# Changes to a nanobody against a Bacillaceae glutaredoxin family protein

The target is a glutaredoxin family protein from Bacillaceae: MNIVVYSHSNCIYCNHQKQWMEENNIEFQEKDIKNDQESYMEFLKIKAPGTPFTIIKTKKTEHQIIGFNKEQLTKLLLQPNRMEQ

Starting nanobody (VHH), numbered sequentially along the chain: QVQLVESGGGVVQPGRSLRLSCAASGSISSIFVMGWYRQAPGKQRELVASILISNGNTNYADSVKGRFTISRDNSKNTMYLQMNSLKPEDTAVYYCYAFVARYYNPGFDLFEDYWGQGTQVTVSS

Backbone model:
């Protein structure tokens, strides 16, 4: 499973999502669209409407999550293989 | 909101130069990227050059590398495209472009594309 988050430093919801992912021990690659030309160009090509924009790739599927959607991220990343600690 | 106004287009002979200008106004502090696109008759709009506002890094289409230069002035209100060694295949309408963050609730920051009205560049003998 591969997780990419397109973000920028002035994005309040990006910072909230990254903090939530770190607290739940979810590894991800951050792509900074403000300071990295390649990340900006990728963001344009995927036609994402805004940040945070999260792409979750498995062997069979790809999920694209618009915004910090905690409910959807929990469903995809913390269930059913997640035990409360 | 952001408004973009281009100028500097015209008719020139092959091998000559033109300098395009794009004046930006409005909520310019929210601009992440500025750039130039062009559209020739019957073709799709294509990226020519872009500049990241935060650090000044530039990107160019392969067809214009070494001939065109994108820049901004110190006030950062105006962007330029210096077009040297112009060829007939550079003939197109050139559009100023801005990629702008809108801090819009709920749950994420939106981005919007802003376009100028376009300026015609014609390279012909």
């Amino acid at each position: 499973m591969n997780i990419v988050v397109y973000s920028h430093s002035n994005c309040i919801y990006c910072n909230h999502q990254k903090q939530w992912m770190e607290e739940n021990n979810i590894e991800f690659q951050e792509k900074d669209i403000k300071n990295d030309q390649e990340s900006y160009m990728e963001f344009l090509k995927i036609k994402a409407p805004g940040t945070p924009f999260t792409i979750i790739k498995t062997k069979k599927t790809e999920h694209q999550i618009i915004g910090f959607n905690k409910e959807q991220l929990t469903k995809l990343l913390l269930q059913p293989n997640r035990m409360e600690q | 909101q952001v408004q973009l106004v281009e100028s500097g287009g015209g008719v020139v002979q092959p091998g000559r130069s033109l300098r395009l200008s794009c004046a930006a106004s409005g909520s310019i502090s929210s601009i992440f990227v500025m750039g130039w696109y062009r559209q020739a008759p019957g073709k799709q709009r294509e990226l020519v050059a872009s500049i990241l506002i935060s650090n000044g890094n530039t990107n160019y289409a392969d067809s214009v590398k070494g001939r065109f230069t994108i820049s901004r002035d110190n006030s950062k209100n105006t962007m330029y495209l210096q077009m040297n060694s112009l060829k007939p295949e550079d003939t197109a309408v050139y559009y100023c472009y801005a990629f702008v963050a809108r801090y819009y609730n709920p749950g994420f920051d939106l981005f919007e594309d802003y376009w100028g009205q376009g300026t015609q560049v014609t390279v012909s003998s």

All structures here are computed, and effects on binding are estimated from those models rather than measured.

## N57→S

The first mutant shortens an asparagine in the binder's CDR2 to serine. The starting nanobody cannot be placed reliably on the target, so the contacts of N57 are unknown.

Predicted binding is stronger, and this becomes the working design. S57 forms a backbone hydrogen bond with target Q37. The smaller side chain may let CDR2 settle against that helix, though there is no dependable earlier pose for comparison.

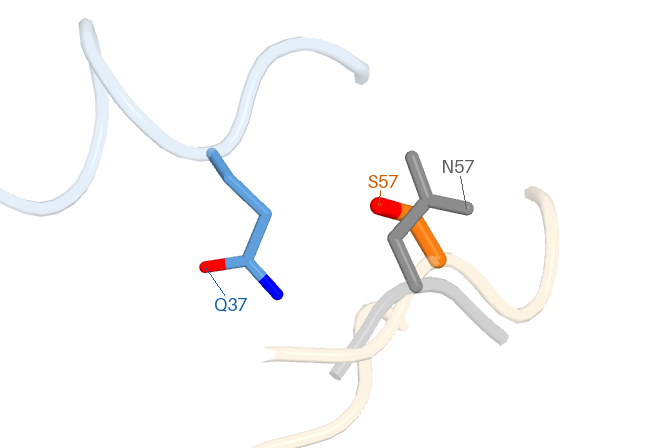
N57→S beside target Q37, with the old side chain in gray, the new one in orange and the target in blue. The close-ups each come from a single predicted structure, whose polar contacts are dashed; some don't hold up in repeat predictions, and the text doesn't count them.

## N105→P

In CDR3, N105 only grazes target Y13. Proline removes its amide and restricts the backbone.

Predicted binding is essentially unchanged, so the working design keeps asparagine. P105 brushes Y13 just as lightly, which suggests that neither residue contributes much in this version of the loop.

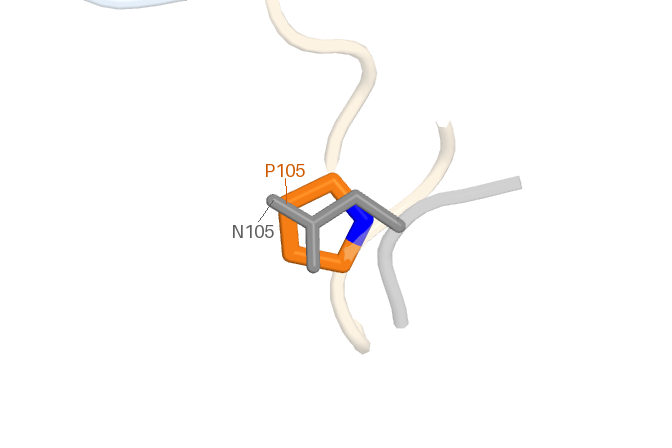
N105→P, with no target residue near enough to be drawn.

## S54→F

S54 in CDR2 rests against target K34, hydrogen-bonding to its backbone and to neighboring N35. This mutant puts an aromatic ring there.

The result is weaker predicted binding, with no trustworthy pose. Phenylalanine lacks the hydroxyl and is probably too bulky for this close polar contact.

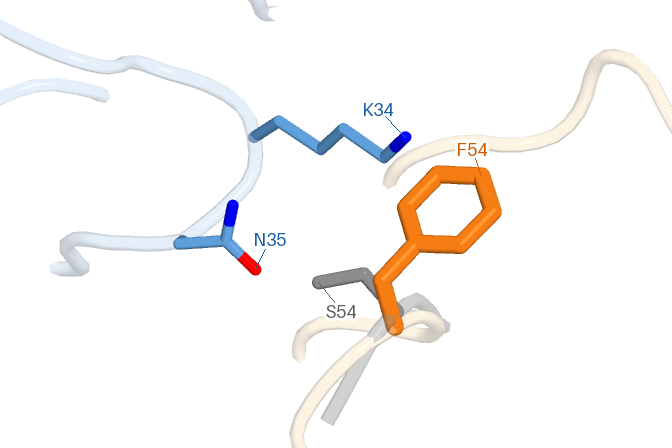
S54→F with target K34 and N35.

## F111→L

The binder's F111, in CDR3, nestles among target I33, F43, G50 and T51, while its backbone hydrogen-bonds to that of P49.

With leucine, predicted binding is weaker and the nanobody's placement becomes uncertain. Leucine is still hydrophobic, so the site may depend on the breadth and flatness of the ring.

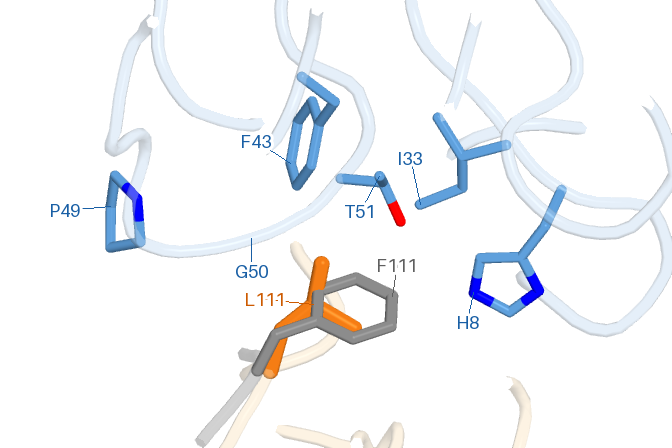
F111→L among target H8, I33, F43, P49, G50 and T51.

## F99→I/G107→A

Both changes fall in CDR3. F99 lies against Y40, F43 and L44 on a target helix, and G107 shares a main-chain hydrogen bond with target F68.

Predicted binding is much weaker, and the model gives no reliable arrangement. Isoleucine may cover the helix poorly, or alanine may disfavor a backbone shape open to glycine. Neither change is tested alone, so the cause stays open.

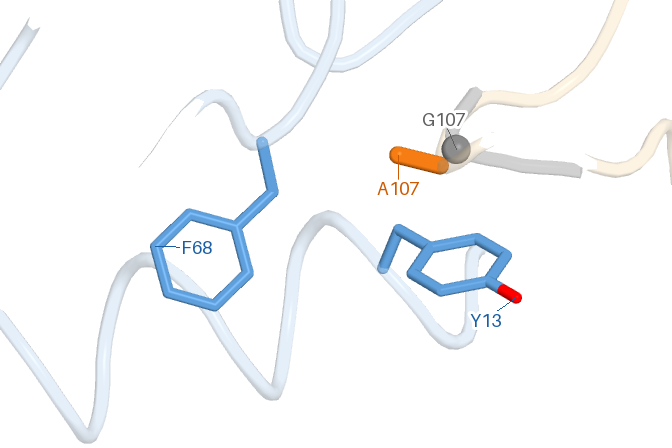
G107→A near target Y13 and F68.

## L52→Y

L52 in CDR2 contacts target N35, D36 and Q37, where a loop meets a helix. Tyrosine is longer and more rigid.

This mutant has far weaker predicted binding. Its pose is too uncertain to read, but the ring plausibly crowds a spot that leucine already fills.

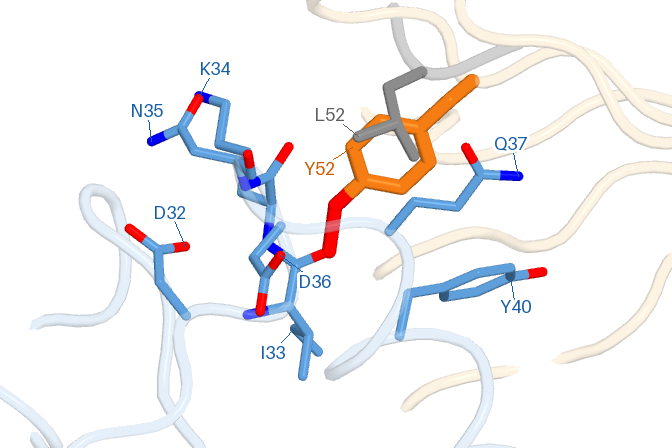
L52→Y beside the target stretch from D32 to Q37, plus Y40.

## S54→L/N59→T

These changes are both in CDR2. S54 hydrogen-bonds to target N35 and the K34 backbone, whereas N59 only skims target Q37 and M41.

Together they make predicted binding much weaker and leave no credible pose. Loss of the serine hydroxyl would fit the S54→F result, although N59→T may also contribute.

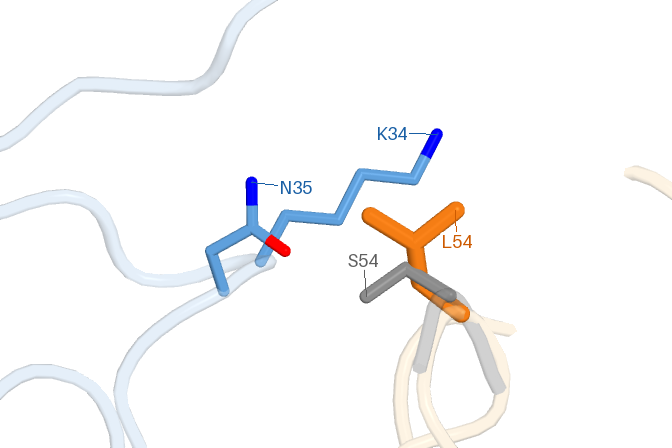
S54→L with target K34 and N35.

## D109→N

D109 in CDR3 hydrogen-bonds to target H8, leans on C11 and pairs its backbone with that of T51. Asparagine has nearly the same shape without the charge.

Predicted binding comes out weaker, and the complex is no longer modelled with confidence. The interaction with H8 may need a carboxylate, for either its charge or its hydrogen-bond acceptors.

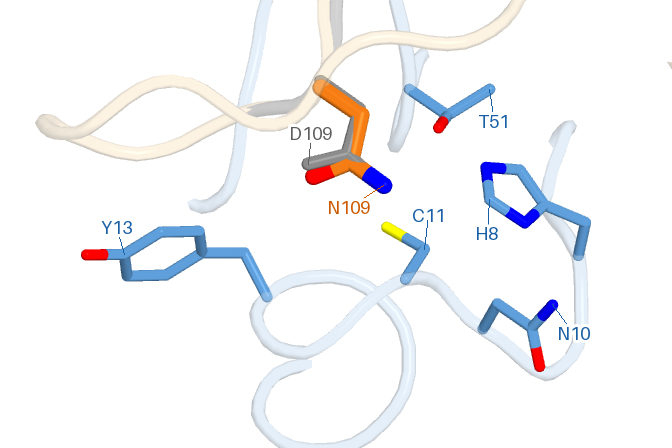
D109→N among target H8, N10, C11, Y13 and T51.

## N105→Y/F108→G

This mutant adds a ring at one CDR3 position and removes a ring from another. N105 has only a glancing contact with target Y13, while F108 sits on target G50, I66 and G67.

Predicted binding is stronger, and both changes enter the working design. Y105 now lies against I66 and G67, and G108 lightly brushes target Y13, T51 and P52. Tyrosine seems to take over part of the old ring's surface while glycine may relax the loop, but their effects cannot be separated.

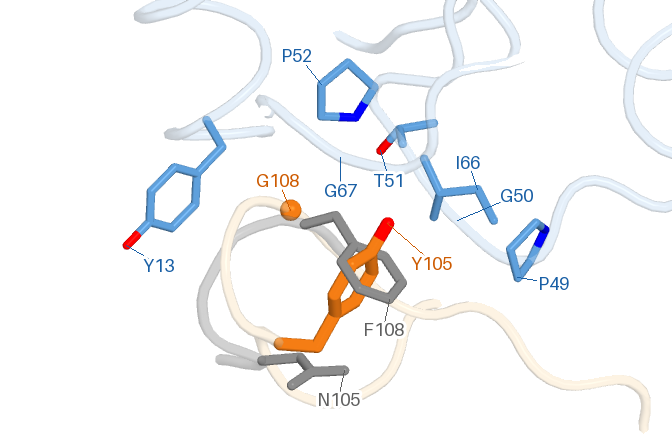
N105→Y/F108→G with target Y13, P49 to P52, I66 and G67.

## Y104→N

Y104 in CDR3 has no consistent contact with the target. Asparagine makes the position smaller and more polar.

Predicted binding becomes much stronger, so the working design takes this change too. N104 itself scarcely reaches target I12, but binder Y103 now meets target H8, and binder Y105 loses its packing against I66. The benefit is probably indirect, with the loop rearranging once the bulky ring is gone.

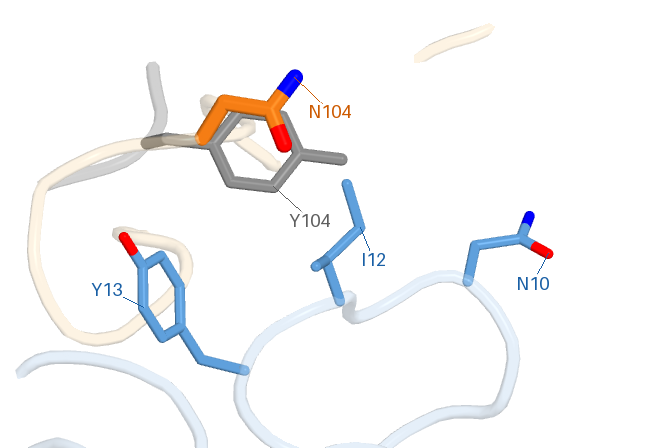
Y104→N near target N10, I12 and Y13.

## Y105→P

In the current working design, CDR3 residue Y105 makes only slight contact with target Y13.

Proline here gives far weaker predicted binding. P105 does pack against Y13, but binder Y103 and F111 both lose contact with target H8, suggesting that the constrained backbone distorts the loop. Proline was neutral here earlier, so tolerance appears to depend on the surrounding sequence and the residue being replaced.

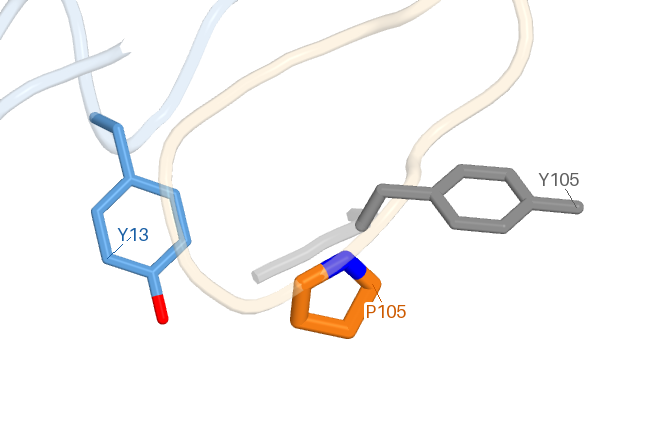
Y105→P beside target Y13.

## Y105→P/F111→I

The same proline now comes with a second CDR3 change. Y105 grazes target Y13, while F111 touches target H8, I33, F43, G50 and T51 and bonds to the P49 backbone.

Again, predicted binding is much weaker. P105 rests on Y13, and I111 contacts F43, P49 and G50, keeping the backbone bond but missing H8, I33 and T51. Elsewhere in the binder, F32 shifts from target H8 to I33 and Y40, Y103 leaves H8, F99 leaves F43, and N59 gains M41. The new contacts apparently fail to offset the losses, though proline alone is already very costly.

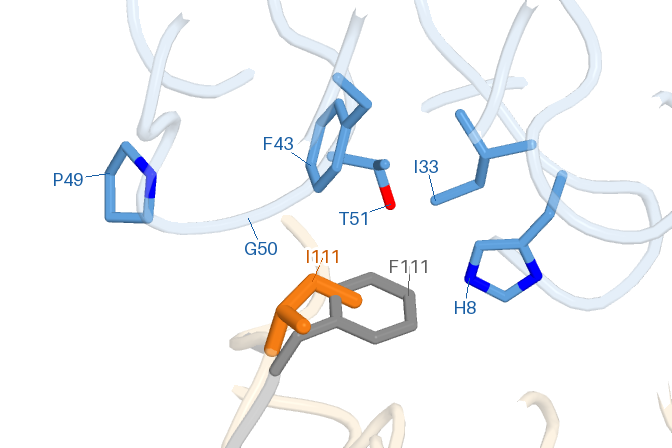
F111→I from the paired changes, among target H8, I33, F43 and P49 to T51.

## F32→L

F32 in CDR1 lies against target H8 and K34. Leucine offers a smaller, nonaromatic surface.

Weaker predicted binding follows. L32 has no lasting target contact, and binder F111 loses its backbone bond to target P49, although binder S50 gains hydrogen bonding to target Q37. The ring probably supplies the reach to H8 and may help keep CDR3 seated.

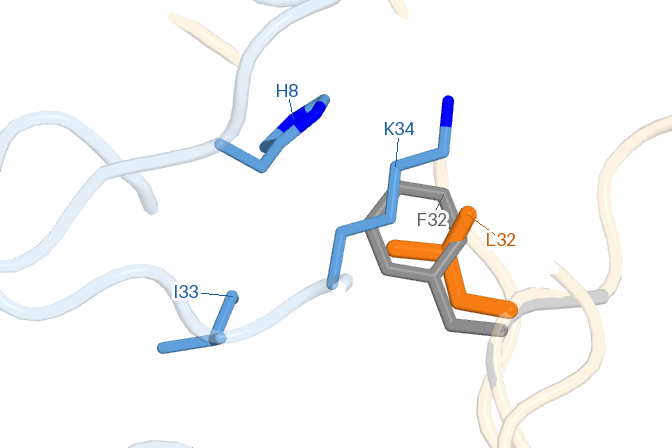
F32→L with target H8, I33 and K34.

## F111→I

Here isoleucine alone replaces the CDR3 ring that spans target H8, I33, F43, G50 and T51.

Predicted binding is far weaker even without the proline. I111 retains only F43, G50 and the P49 backbone bond. Binder F32 again trades H8 for I33 and Y40, binder S54 and F99 lose their packing against K34 and F43 respectively, and binder S50 gains a hydrogen bond to Q37. As with leucine, a branched aliphatic group seems unable to fill the ring's space, and the disturbance reaches the other loops.

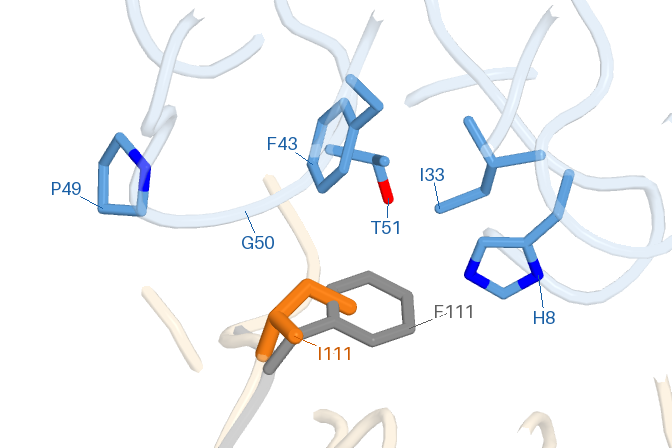
F111→I with target H8, I33, F43, P49, G50 and T51.

## D109→A

Alanine removes the carboxylate from CDR3 residue D109, which engages target H8, C11 and the T51 backbone.

This makes predicted binding much weaker. The backbone bond survives and binder L110 picks up target P49, but the H8 hydrogen bond and C11 contact disappear. Together with D109→N, this points to the acidic side chain itself as important.

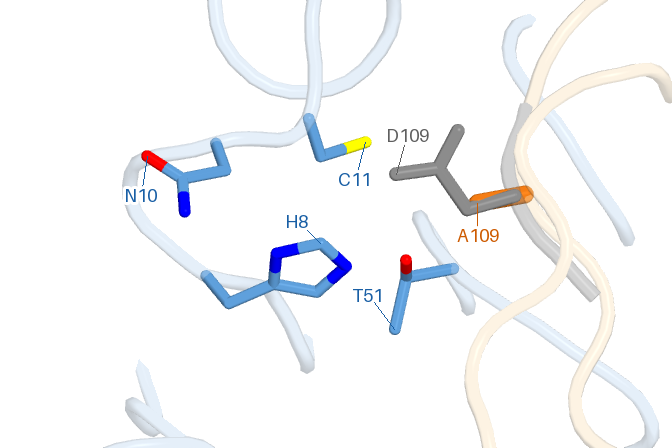
D109→A with target H8, N10, C11 and T51.

## Y103→T/F111→L

Both of these CDR3 rings touch target H8, and F111 also covers I33, F43, G50 and T51.

Replacing them leaves predicted binding far weaker. T103 makes no persistent contact, and L111 keeps just F43, G50 and the P49 backbone bond. Lost aromatic packing around H8 is a likely cause. F111→L was already harmful in an earlier background, so the share due to Y103→T is unknown.

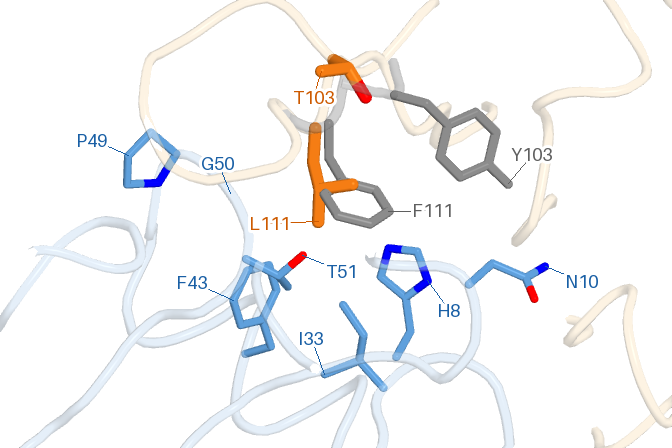
Y103→T/F111→L among target H8, N10, I33, F43 and P49 to T51.

## The final design: N57→S/Y104→N/N105→Y/F108→G

The best design overall is the last working design: QVQLVESGGGVVQPGRSLRLSCAASGSISSIFVMGWYRQAPGKQRELVASILISNGSTNYADSVKGRFTISRDNSKNTMYLQMNSLKPEDTAVYYCYAFVARYNYPGGDLFEDYWGQGTQVTVSS

Its predicted binding is much stronger than that of the starting nanobody, and its interface is modelled with moderate confidence.

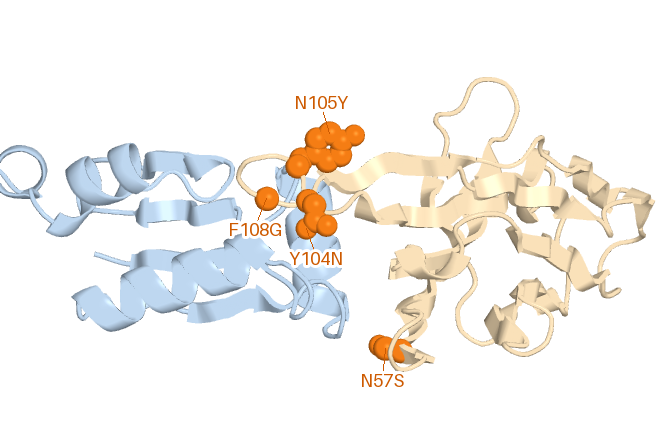
The whole final complex, with the target in pale blue, the binder in pale orange and side chains that differ from the start as orange spheres.

The predictions favor a binder that surrounds target H8 with aromatic rings and an aspartate. The clearest preferences are phenylalanine at binder positions 32 and 111 and aspartate at 109, with Y103 adding to the same patch. Binder G107, D109 and F111 also pair with the target backbone at F68, T51 and P49. On the target helix, binder F99 covers Y40, F43 and L44, while the unvaried V33 and framework L47 meet Y40 and M41.

In CDR2, the models favor compact residues along target K34 to Q37: leucine at 52 and serines at 54 and 57. In CDR3, they prefer asparagine to tyrosine at 104, alongside the Y105 and G108 pair. They argue against large side chains at 54, tyrosine at 52, aliphatic replacements for F32 or F111, removing the charge at 109, and proline at 105 in the final loop.